Tuning a minibinder against a VapC family toxin

The target is a VapC family toxin of a type II toxin-antitoxin system, from the DPANN group.

Target sequence: MSVNKIVIDTDIFIDYLRGWPNAKSFFEKIESTHIFFSAVTEAEILSGKECSKPERIKGAFEILSRGTKIPVDNRIAKFSGYLRRTYDVEVVSDAIIAATALVMKAKLITRNLKDFKKIKEISVEAPY

Starting binder sequence: MEILTEEEKDKAFDKLFEAFMELIAAGDISAEKKRKILKLLLKFADDEEITADDFEEYLSEIKQ

The predicted pose of the binder on its target:
């Protein structure tokens, strides 16, 4: 039996923190799946408006604790630069997230298909 | 049995990646060749035990 690996983009966590039912259902559906996320996603979540309210901070740490945080190490940094140059990825955090999916041999879960589907080396899927 | 240390593997990876980016900058490399070399680099990064001979084989494959 193969283990499915997924890397979850920032926007999916934000949807969850906003209380959107589709995001809640998605995280319930994948409860037994190996979940990965980039350290850059944590930075984006903690710097975002959803964490500007004290009552939301605990929820952010709780949902992130369900996944494995992947640091931006030497290989991911280098692949990020390659992907960004090759596909004209405008936002460096997107290139880092894509490179994380590439290195982890994982499917990238994001609502932002337009920006990520152009990156031919990764598999991208919207959860809802 | 000359398995590279983690530091030596990191430096070897830097050299392989440098060779790759030089080929891209030179402009005589097809999109298919770029993806083939990317797969080789991913394989190198994933191998937990790399010897000096393995590194030289990877380097040779990239530069051919």
């Amino acid at each position: 039996m193969s283990v499915n690996k997924i890397v979850i983009d920032t926007d999916i966590f934000i949807d969850y923190l906003r209380g959107w039912p589709n995001a809640k259902s998605f995280f319930e559906k994948i409860e037994s799946t190996h979940i990965f996320f980039s350290a850059v996603t944590e930075a984006e979540i903690l710097s975002g408006k959803e964490c500007s309210k004290p009552e939301r901070i605990k929820g952010a740490f709780e949902i992130l604790s369900r996944g494995t945080k992947i640091p931006v190490d030497n290989r991911i940094a280098k692949f990020s630069g390659y992907l960004r140059r090759t596909y004209d990825v405008e936002v460096v955090s997107d290139a880092i997230i894509a490179a994380t999916a590439l290195v982890m041999k994982a499917k990238l879960i994001t609502r932002n298909l337009k920006d990520f589907k152009k990156i031919k080396e990764i598999s991208v899927e919207a959860p809802y | 049995m000359e398995i590279l240390t983690e530091e030596e593997k990191d430096k070897a990876f830097d050299k392989l990646f440098e060779a790759f980016m030089e080929l891209i900058a030179a402009g005589d490399i097809s999109a298919e060749k770029k993806r083939k070399i990317l797969k080789l680099l991913l394989k190198f990064a994933d191998d937990e035990e790399i010897t000096a001979d393995d590194f030289e084989e990877y380097l040779s494959e990239i530069k051919q």

Every structure and outcome here reflects how a computer model sees the interface, and none is a laboratory measurement.

The first mutant, A45G, trims Ala45 in the binder's second helix. The starting design has no reliably modelled placement, so alanine's contacts are unknown. Is A45G predicted to bind the target more strongly?

Result: Yes, it appears to. Gly45 only grazes the target's Arg75. Losing the methyl group may let the helix settle against the target, though so faint a contact explains little. This mutant becomes the parent, the best design so far, on which further mutations are made.

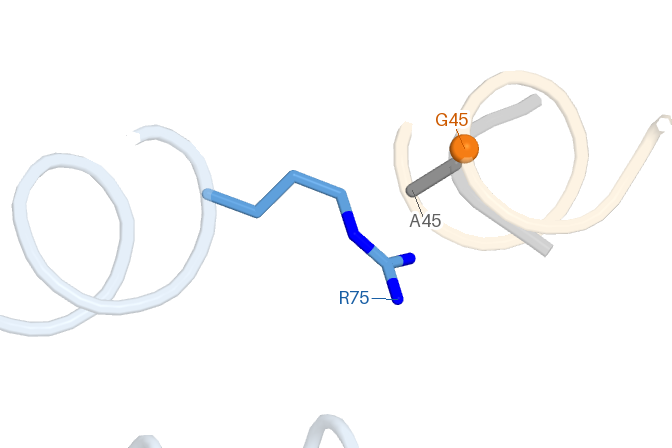
A45G near the target's Arg75, with the old side chain gray, the new one orange and target residues blue. The close-ups each come from a single predicted structure, whose polar contacts are dashed; some don't hold up in repeat predictions, and the text doesn't count them.

Leu41, in the same binder helix, rests against the target's Phe79. Does L41F weaken predicted binding?

Result: Yes, it does. Phe41 still meets Phe79, but the binder's Asp14 stops packing against the target's Lys78. The larger, stiffer ring may nudge the binder out of position. Leucine stays.

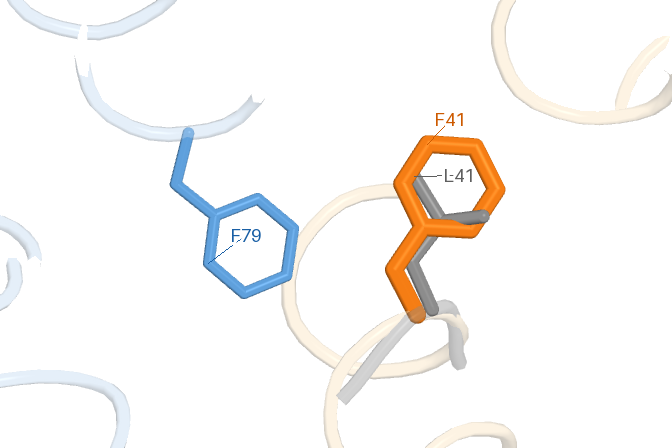
L41F beside the target's Phe79.

The next mutant pairs L41W with L42V. Both binder leucines lie on the target's Phe79, and Leu42 also reaches its Leu102 and Val103. What is the pair's predicted effect on binding?

Result: Strongly negative. The binder can no longer be placed with confidence. Tryptophan may crowd this hydrophobic patch while valine underfills it, but their effects cannot be separated. The parent is unchanged.

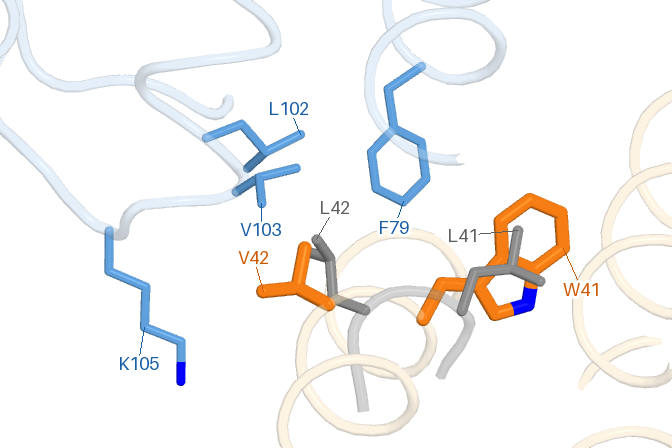
L41W and L42V with the target's Phe79, Leu102, Val103 and Lys105.

Leu38, also in the binder's second helix, contacts the target's Phe79, Tyr82 and Glu121. Is L38E, together with L42M at the neighboring hydrophobic patch, harmful or helpful in the model?

Result: Harmful, apparently, and both are dropped. Met42 keeps leucine's partners, but Glu38 leaves Phe79 and brings a negative charge close to Glu121. The binder's Phe13 and Leu41 also lose Phe79, while its Phe17 gains the target's Tyr82 and its Gly45 backbone hydrogen bonds to the target's Arg75. Charge repulsion and poorer cover of Phe79 are plausible causes, though neither mutation is tested alone.

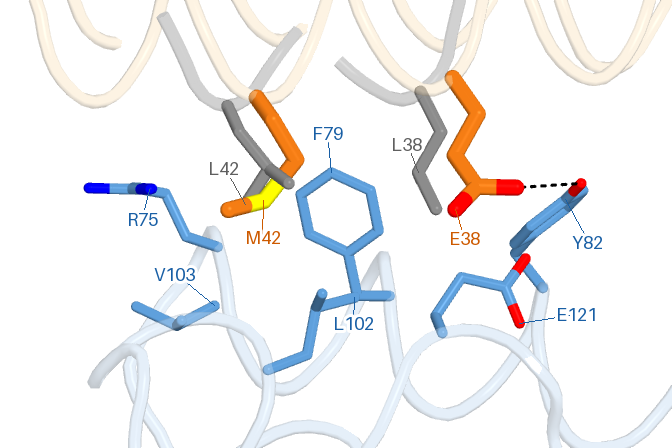
L38E and L42M among the target's Arg75, Phe79, Tyr82, Leu102, Val103 and Glu121.

In the binder's first helix, Phe13 lies across the target's Arg75, Lys78 and Phe79. Is the F13V mutant expected to bind more tightly?

Result: No, it appears to bind more weakly. Val13 merely brushes the target's Asn74, Arg75 and Lys78, and the binder's Phe17 picks up Tyr82 on the target. Valine is probably too short to replace a ring that covers both Phe79 and the greasy stems of the basic side chains. Phenylalanine stays.

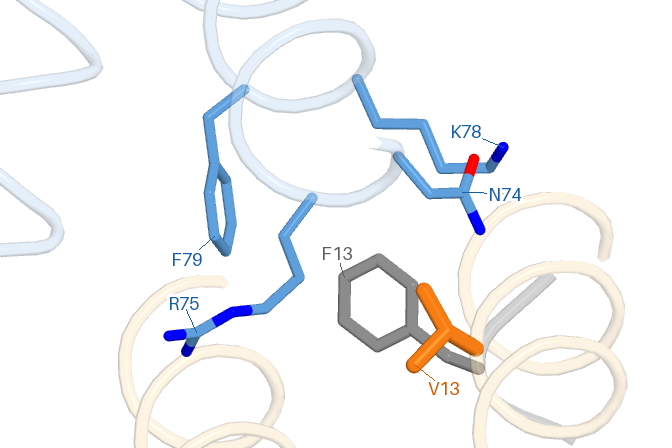
F13V facing the target's Asn74, Arg75, Lys78 and Phe79.

The binder's Gly45 sits lightly against the target's Arg75, and Asp46 beside it forms salt bridges with the target's Arg75 and Lys105. Do G45Q and D46W together weaken predicted binding?

Result: No, binding looks unaffected. Gln45 hydrogen bonds to Arg75 and touches the target's Val103, while Trp46 leans on Lys105 and hydrogen bonds to the target backbone at Leu102 and Val103. The binder's Glu6 and Asp10 now pair with Arg75, but its Lys9 brings a like charge near, and its Asp14 and Phe17 lose packing on the target's Lys78 and Phe79, respectively. Gains and losses seem to cancel, and the parent stands.

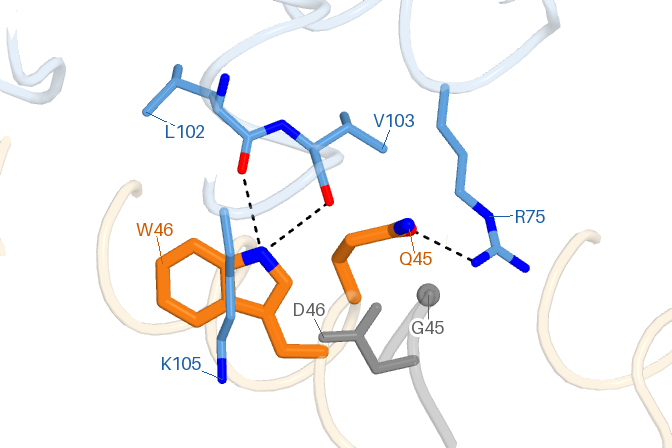
G45Q and D46W with the target's Arg75, Leu102, Val103 and Lys105.

Asp14, in the binder's first helix, hydrogen bonds to the target's Asn74 and makes both a salt bridge and a packing contact with its Lys78. What does D14L do to modelled binding?

Result: The effect is sharply negative, leaving no dependable placement. Leucine's side chain cannot hydrogen bond, and its hydrophobic bulk probably suits these polar neighbors poorly. It is not kept.

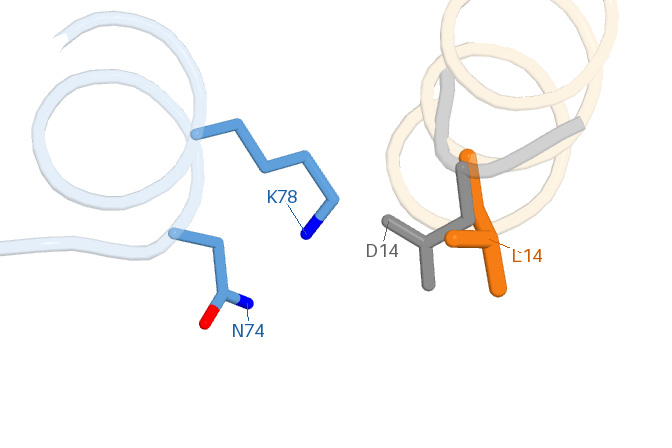
D14L near the target's Asn74 and Lys78.

The binder's Phe13 and Phe17, a helical turn apart, both lie against the target's Lys78 and Phe79, with Phe13 also on Arg75. Is combining F13Y and F17Y predicted to harm or help?

Result: It appears to harm, and the binder's position becomes uncertain. The added hydroxyls may be hard to bury without hydrogen bond partners, though this mutant cannot show which matters. Both phenylalanines remain.

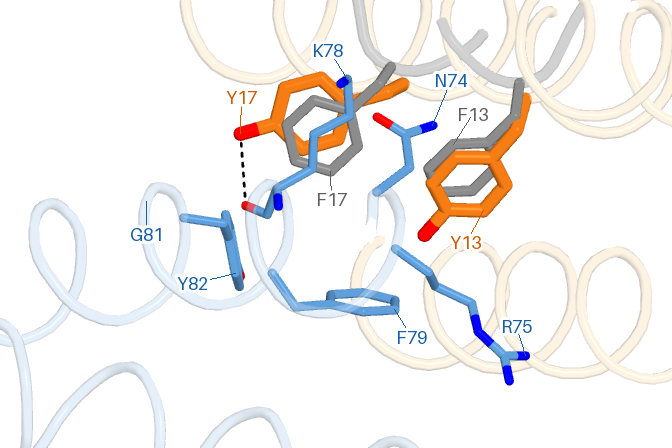
F13Y and F17Y with the target's Asn74, Arg75, Lys78, Phe79, Gly81 and Tyr82.

D14S returns to the binder aspartate that engages the target's Asn74 and Lys78. Is this mutant predicted to bind more strongly?

Result: No, it appears comparable, so the parent keeps aspartate. Ser14 gives up Lys78 but preserves the hydrogen bond to Asn74. Set beside leucine, this suggests that a compact polar group matters more here than a charge.

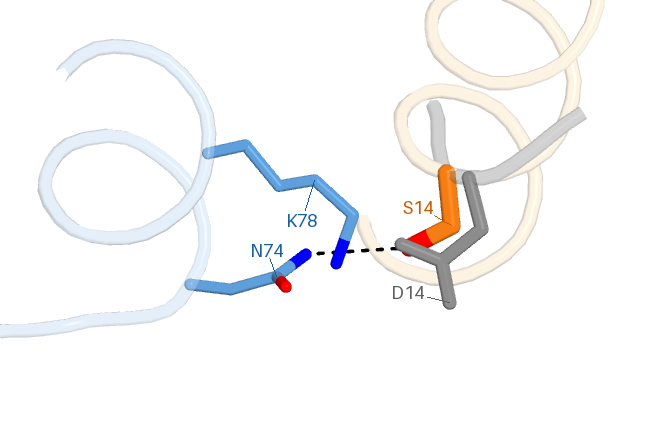
D14S near the target's Asn74 and Lys78.

Met21, in the binder's first helix, lies against the target's Arg85, and Lys34, in the second, just skims the target's Tyr82. Do M21E and K34Q together weaken computed binding?

Result: No, they strengthen it. Glu21 forms a salt bridge with Arg85, and Gln34 settles against Tyr82 with a hydrogen bond. Each seems a better chemical match for its partner, but the credit belongs to the pair. Both join the parent.

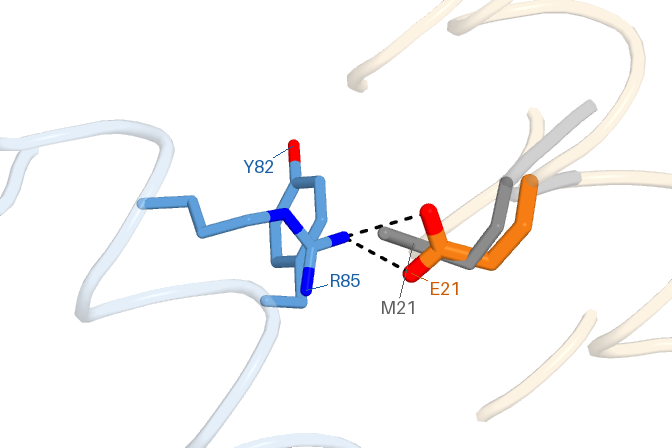
M21E, with the target's Tyr82 and Arg85 drawn.

Phe20, in the binder's first helix, presses its ring against the target's Tyr82. What is the predicted effect of F20E?

Result: Strongly negative. Glu20 still touches Tyr82, and the binder's Phe17 and Gln34 backbone gain contacts there. However, the binder's Phe17, Ile24 and Leu42 lose the target's Phe79, Tyr82 and Val103, respectively. A charge in place of a hydrophobic ring seems to unsettle packing across both helices. Phenylalanine stays.

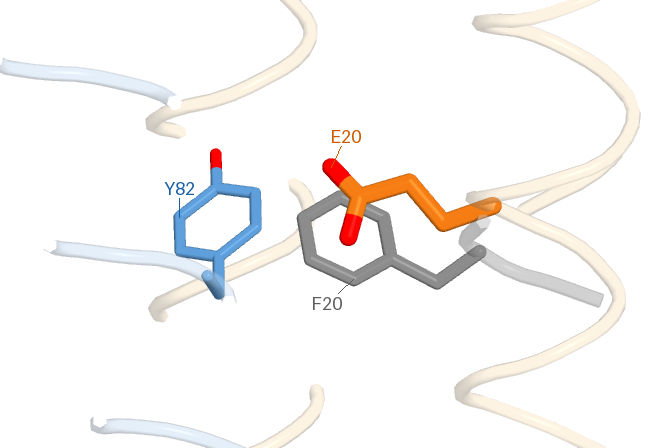
F20E beside the target's Tyr82.

Glu49 sits in a binder loop with no lasting contact to the target. Is E49N expected to be harmful or helpful?

Result: Neither, apparently. Asn49 is equally uninvolved, which probably explains why the charge can go unnoticed. The parent is retained.

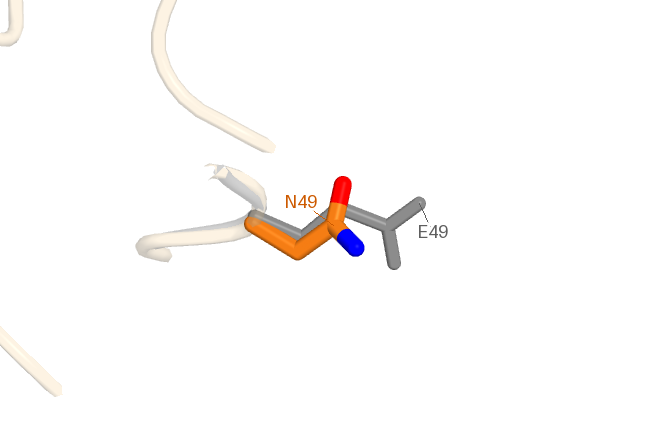
E49N, with no target residue near enough to draw.

The binder's Phe17 covers the target's Lys78 and Phe79, while Phe20 covers its Tyr82. Is a mutant with F17M and F20H predicted to bind more strongly?

Result: No, it appears to bind far more weakly and is discarded. Met17 keeps Lys78 but loses Phe79, and His20 stays on Tyr82. A flexible chain and a smaller, polar ring probably cover this aromatic surface less well, although either could be mainly responsible.

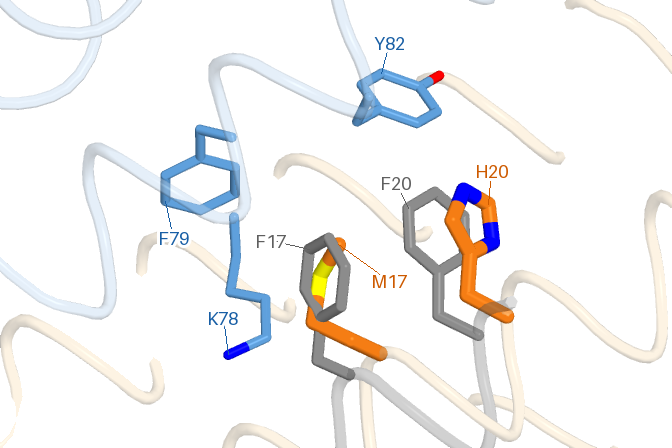
F17M and F20H against the target's Lys78, Phe79 and Tyr82.

D14S is now made in the parent carrying Glu21 and Gln34, where the binder's Asp14 hydrogen bonds to the target's Asn74 and forms a salt bridge with its Lys78. Does D14S weaken predicted binding here?

Result: No, it strengthens it, and Ser14 is carried forward. Serine again holds Asn74 and lets go of Lys78. The contacts do not explain the gain, but a mutation that was neutral in one parent can evidently help in another.

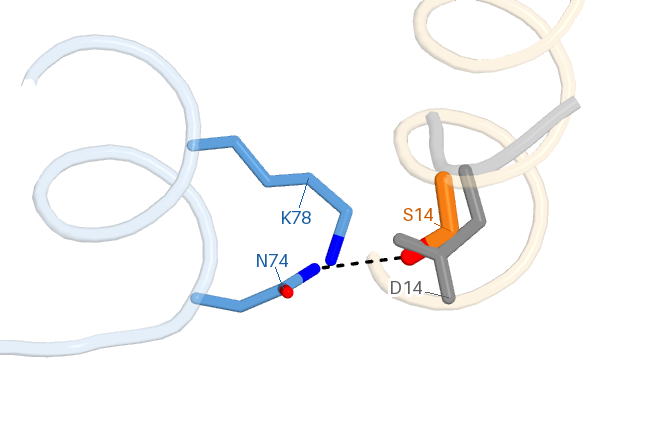
D14S in the updated parent, with the target's Asn74 and Lys78.

The binder's Leu38 still rests among the target's Phe79, Tyr82 and Glu121. What is the effect of L38V on modelled binding?

Result: Positive. Val38 keeps Phe79 and Tyr82 and trades Glu121 for the target's Leu102. The binder's Phe17 now reaches Tyr82, and its Arg35 lies against Glu121. A shorter side chain that is still hydrophobic may let the helices nestle closer. Valine enters the parent.

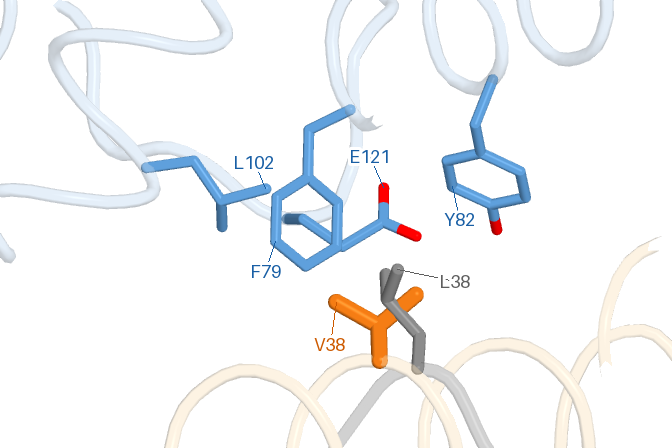
L38V among the target's Phe79, Tyr82, Leu102 and Glu121.

Lys39, next along the binder's second helix, has no persistent partner on the target. Is K39G harmful or helpful in the prediction?

Result: Neither, apparently. Gly39 has no partner either, and glycine's tendency to loosen helices carries no evident cost here. The parent keeps lysine.

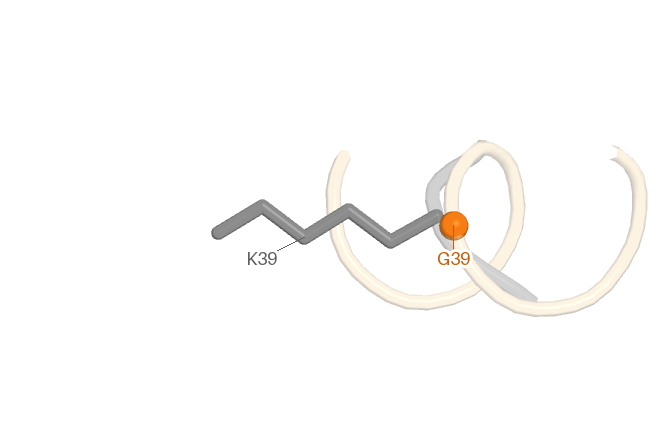
K39G, with no target residue in drawing range.

F13Y, on its own this time, adds a hydroxyl to the binder ring spanning the target's Arg75, Lys78 and Phe79. Is this mutant expected to bind more strongly?

Result: No, it appears to bind more weakly. Tyr13 holds Arg75 and Lys78 but loses Phe79, and the binder's Arg35 comes away from the target's Glu121. Like valine, tyrosine misses Phe79, which suggests that this contact is why phenylalanine fits best. The parent stands.

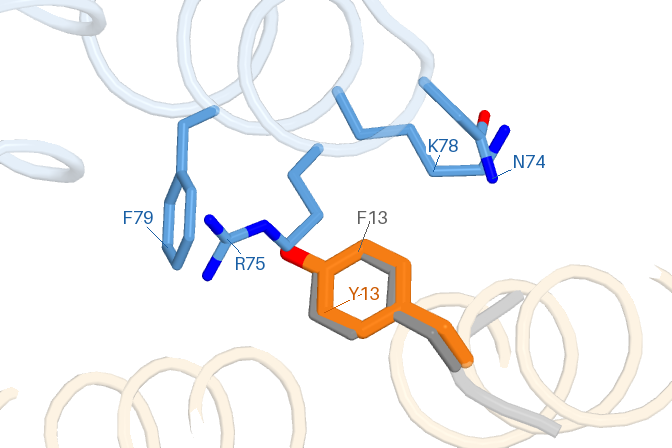
F13Y facing the target's Asn74, Arg75, Lys78 and Phe79.

Lys33 and Lys36, in the binder's second helix, make no regular contact with the target. Do K33R and K36E together weaken predicted binding?

Result: No, they strengthen it, and both are adopted. Neither new residue engages the target, and the binder's Gln34 even loses its hydrogen bond to the target's Tyr82, so contacts offer no explanation. A more negative binder might suit this basic target face, but that is conjecture.

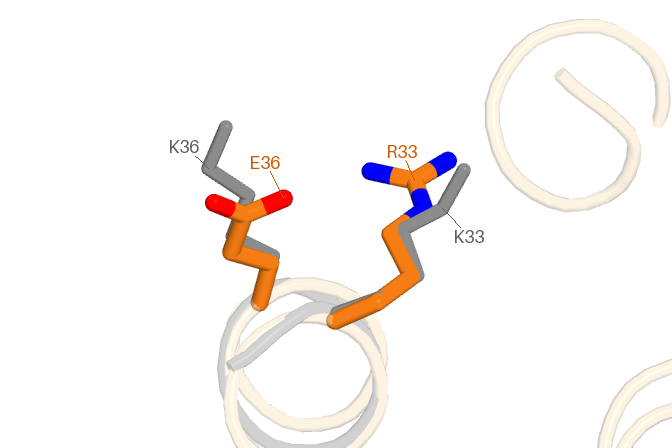
K33R and K36E, with no target residue close enough to show.

Glu61, in the binder's third helix, also lacks a stable target contact. What is the computed effect of E61M?

Result: Neutral. Met61 likewise finds no partner, so its hydrophobic side chain presumably has nothing to add. Glutamate stays.

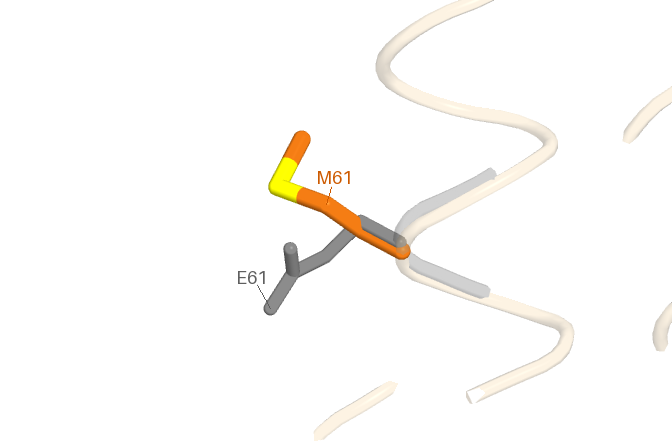
E61M, with no target residue nearby to draw.

The best design overall carries D14S, M21E, K33R, K34Q, K36E, L38V and A45G. It is predicted to bind far better than the starting design, with a confidently modelled interface.

Final binder sequence: MEILTEEEKDKAFSKLFEAFEELIAAGDISAERQREIVKLLLKFGDDEEITADDFEEYLSEIKQ

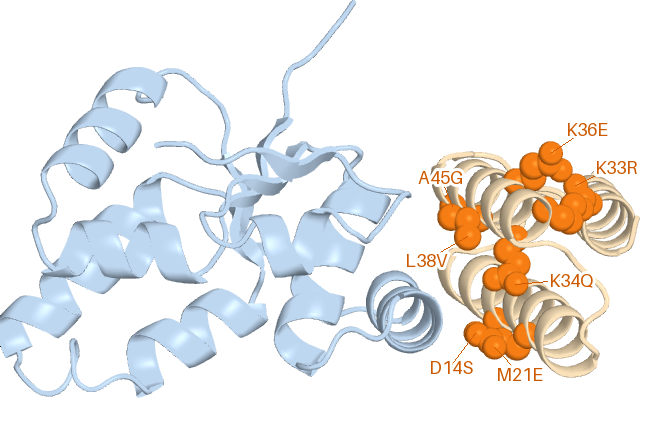
The whole final complex, with the target pale blue, the binder pale orange and side chains that differ from the start as orange spheres.

The predictions favor a closely fitted hydrophobic center over the target's Phe79 and Tyr82. The binder's first helix supplies phenylalanines at 13, 17 and 20, with Ile24 alongside. Its second supplies aliphatic side chains, Val38, Leu41 and Leu42, which meet Phe79 and between them extend to the target's Leu102 and Val103.

Around that center, the predictions favor polar partners. The binder's Asp10 and small Ser14 hydrogen bond to the target's Asn74, its Glu21 pairs with the target's Arg85, and its Asp46 with the target's Arg75 and Lys105. Glycine does better than alanine at binder position 45, although glutamine there with tryptophan at 46 is tolerated. The binder's Arg35 lies on the target's Glu121 despite the like charge of the target's Lys120 nearby.

The predictions argue against shrinking the binder's Phe13 or giving it a hydroxyl, placing leucine at 14, putting a charge at 20 or enlarging Leu41. From paired mutations, they also caution against replacing Phe17 or setting an acid at 38, near the target's Glu121. Above all, they favor keeping the target's Phe79 and Tyr82 snugly covered.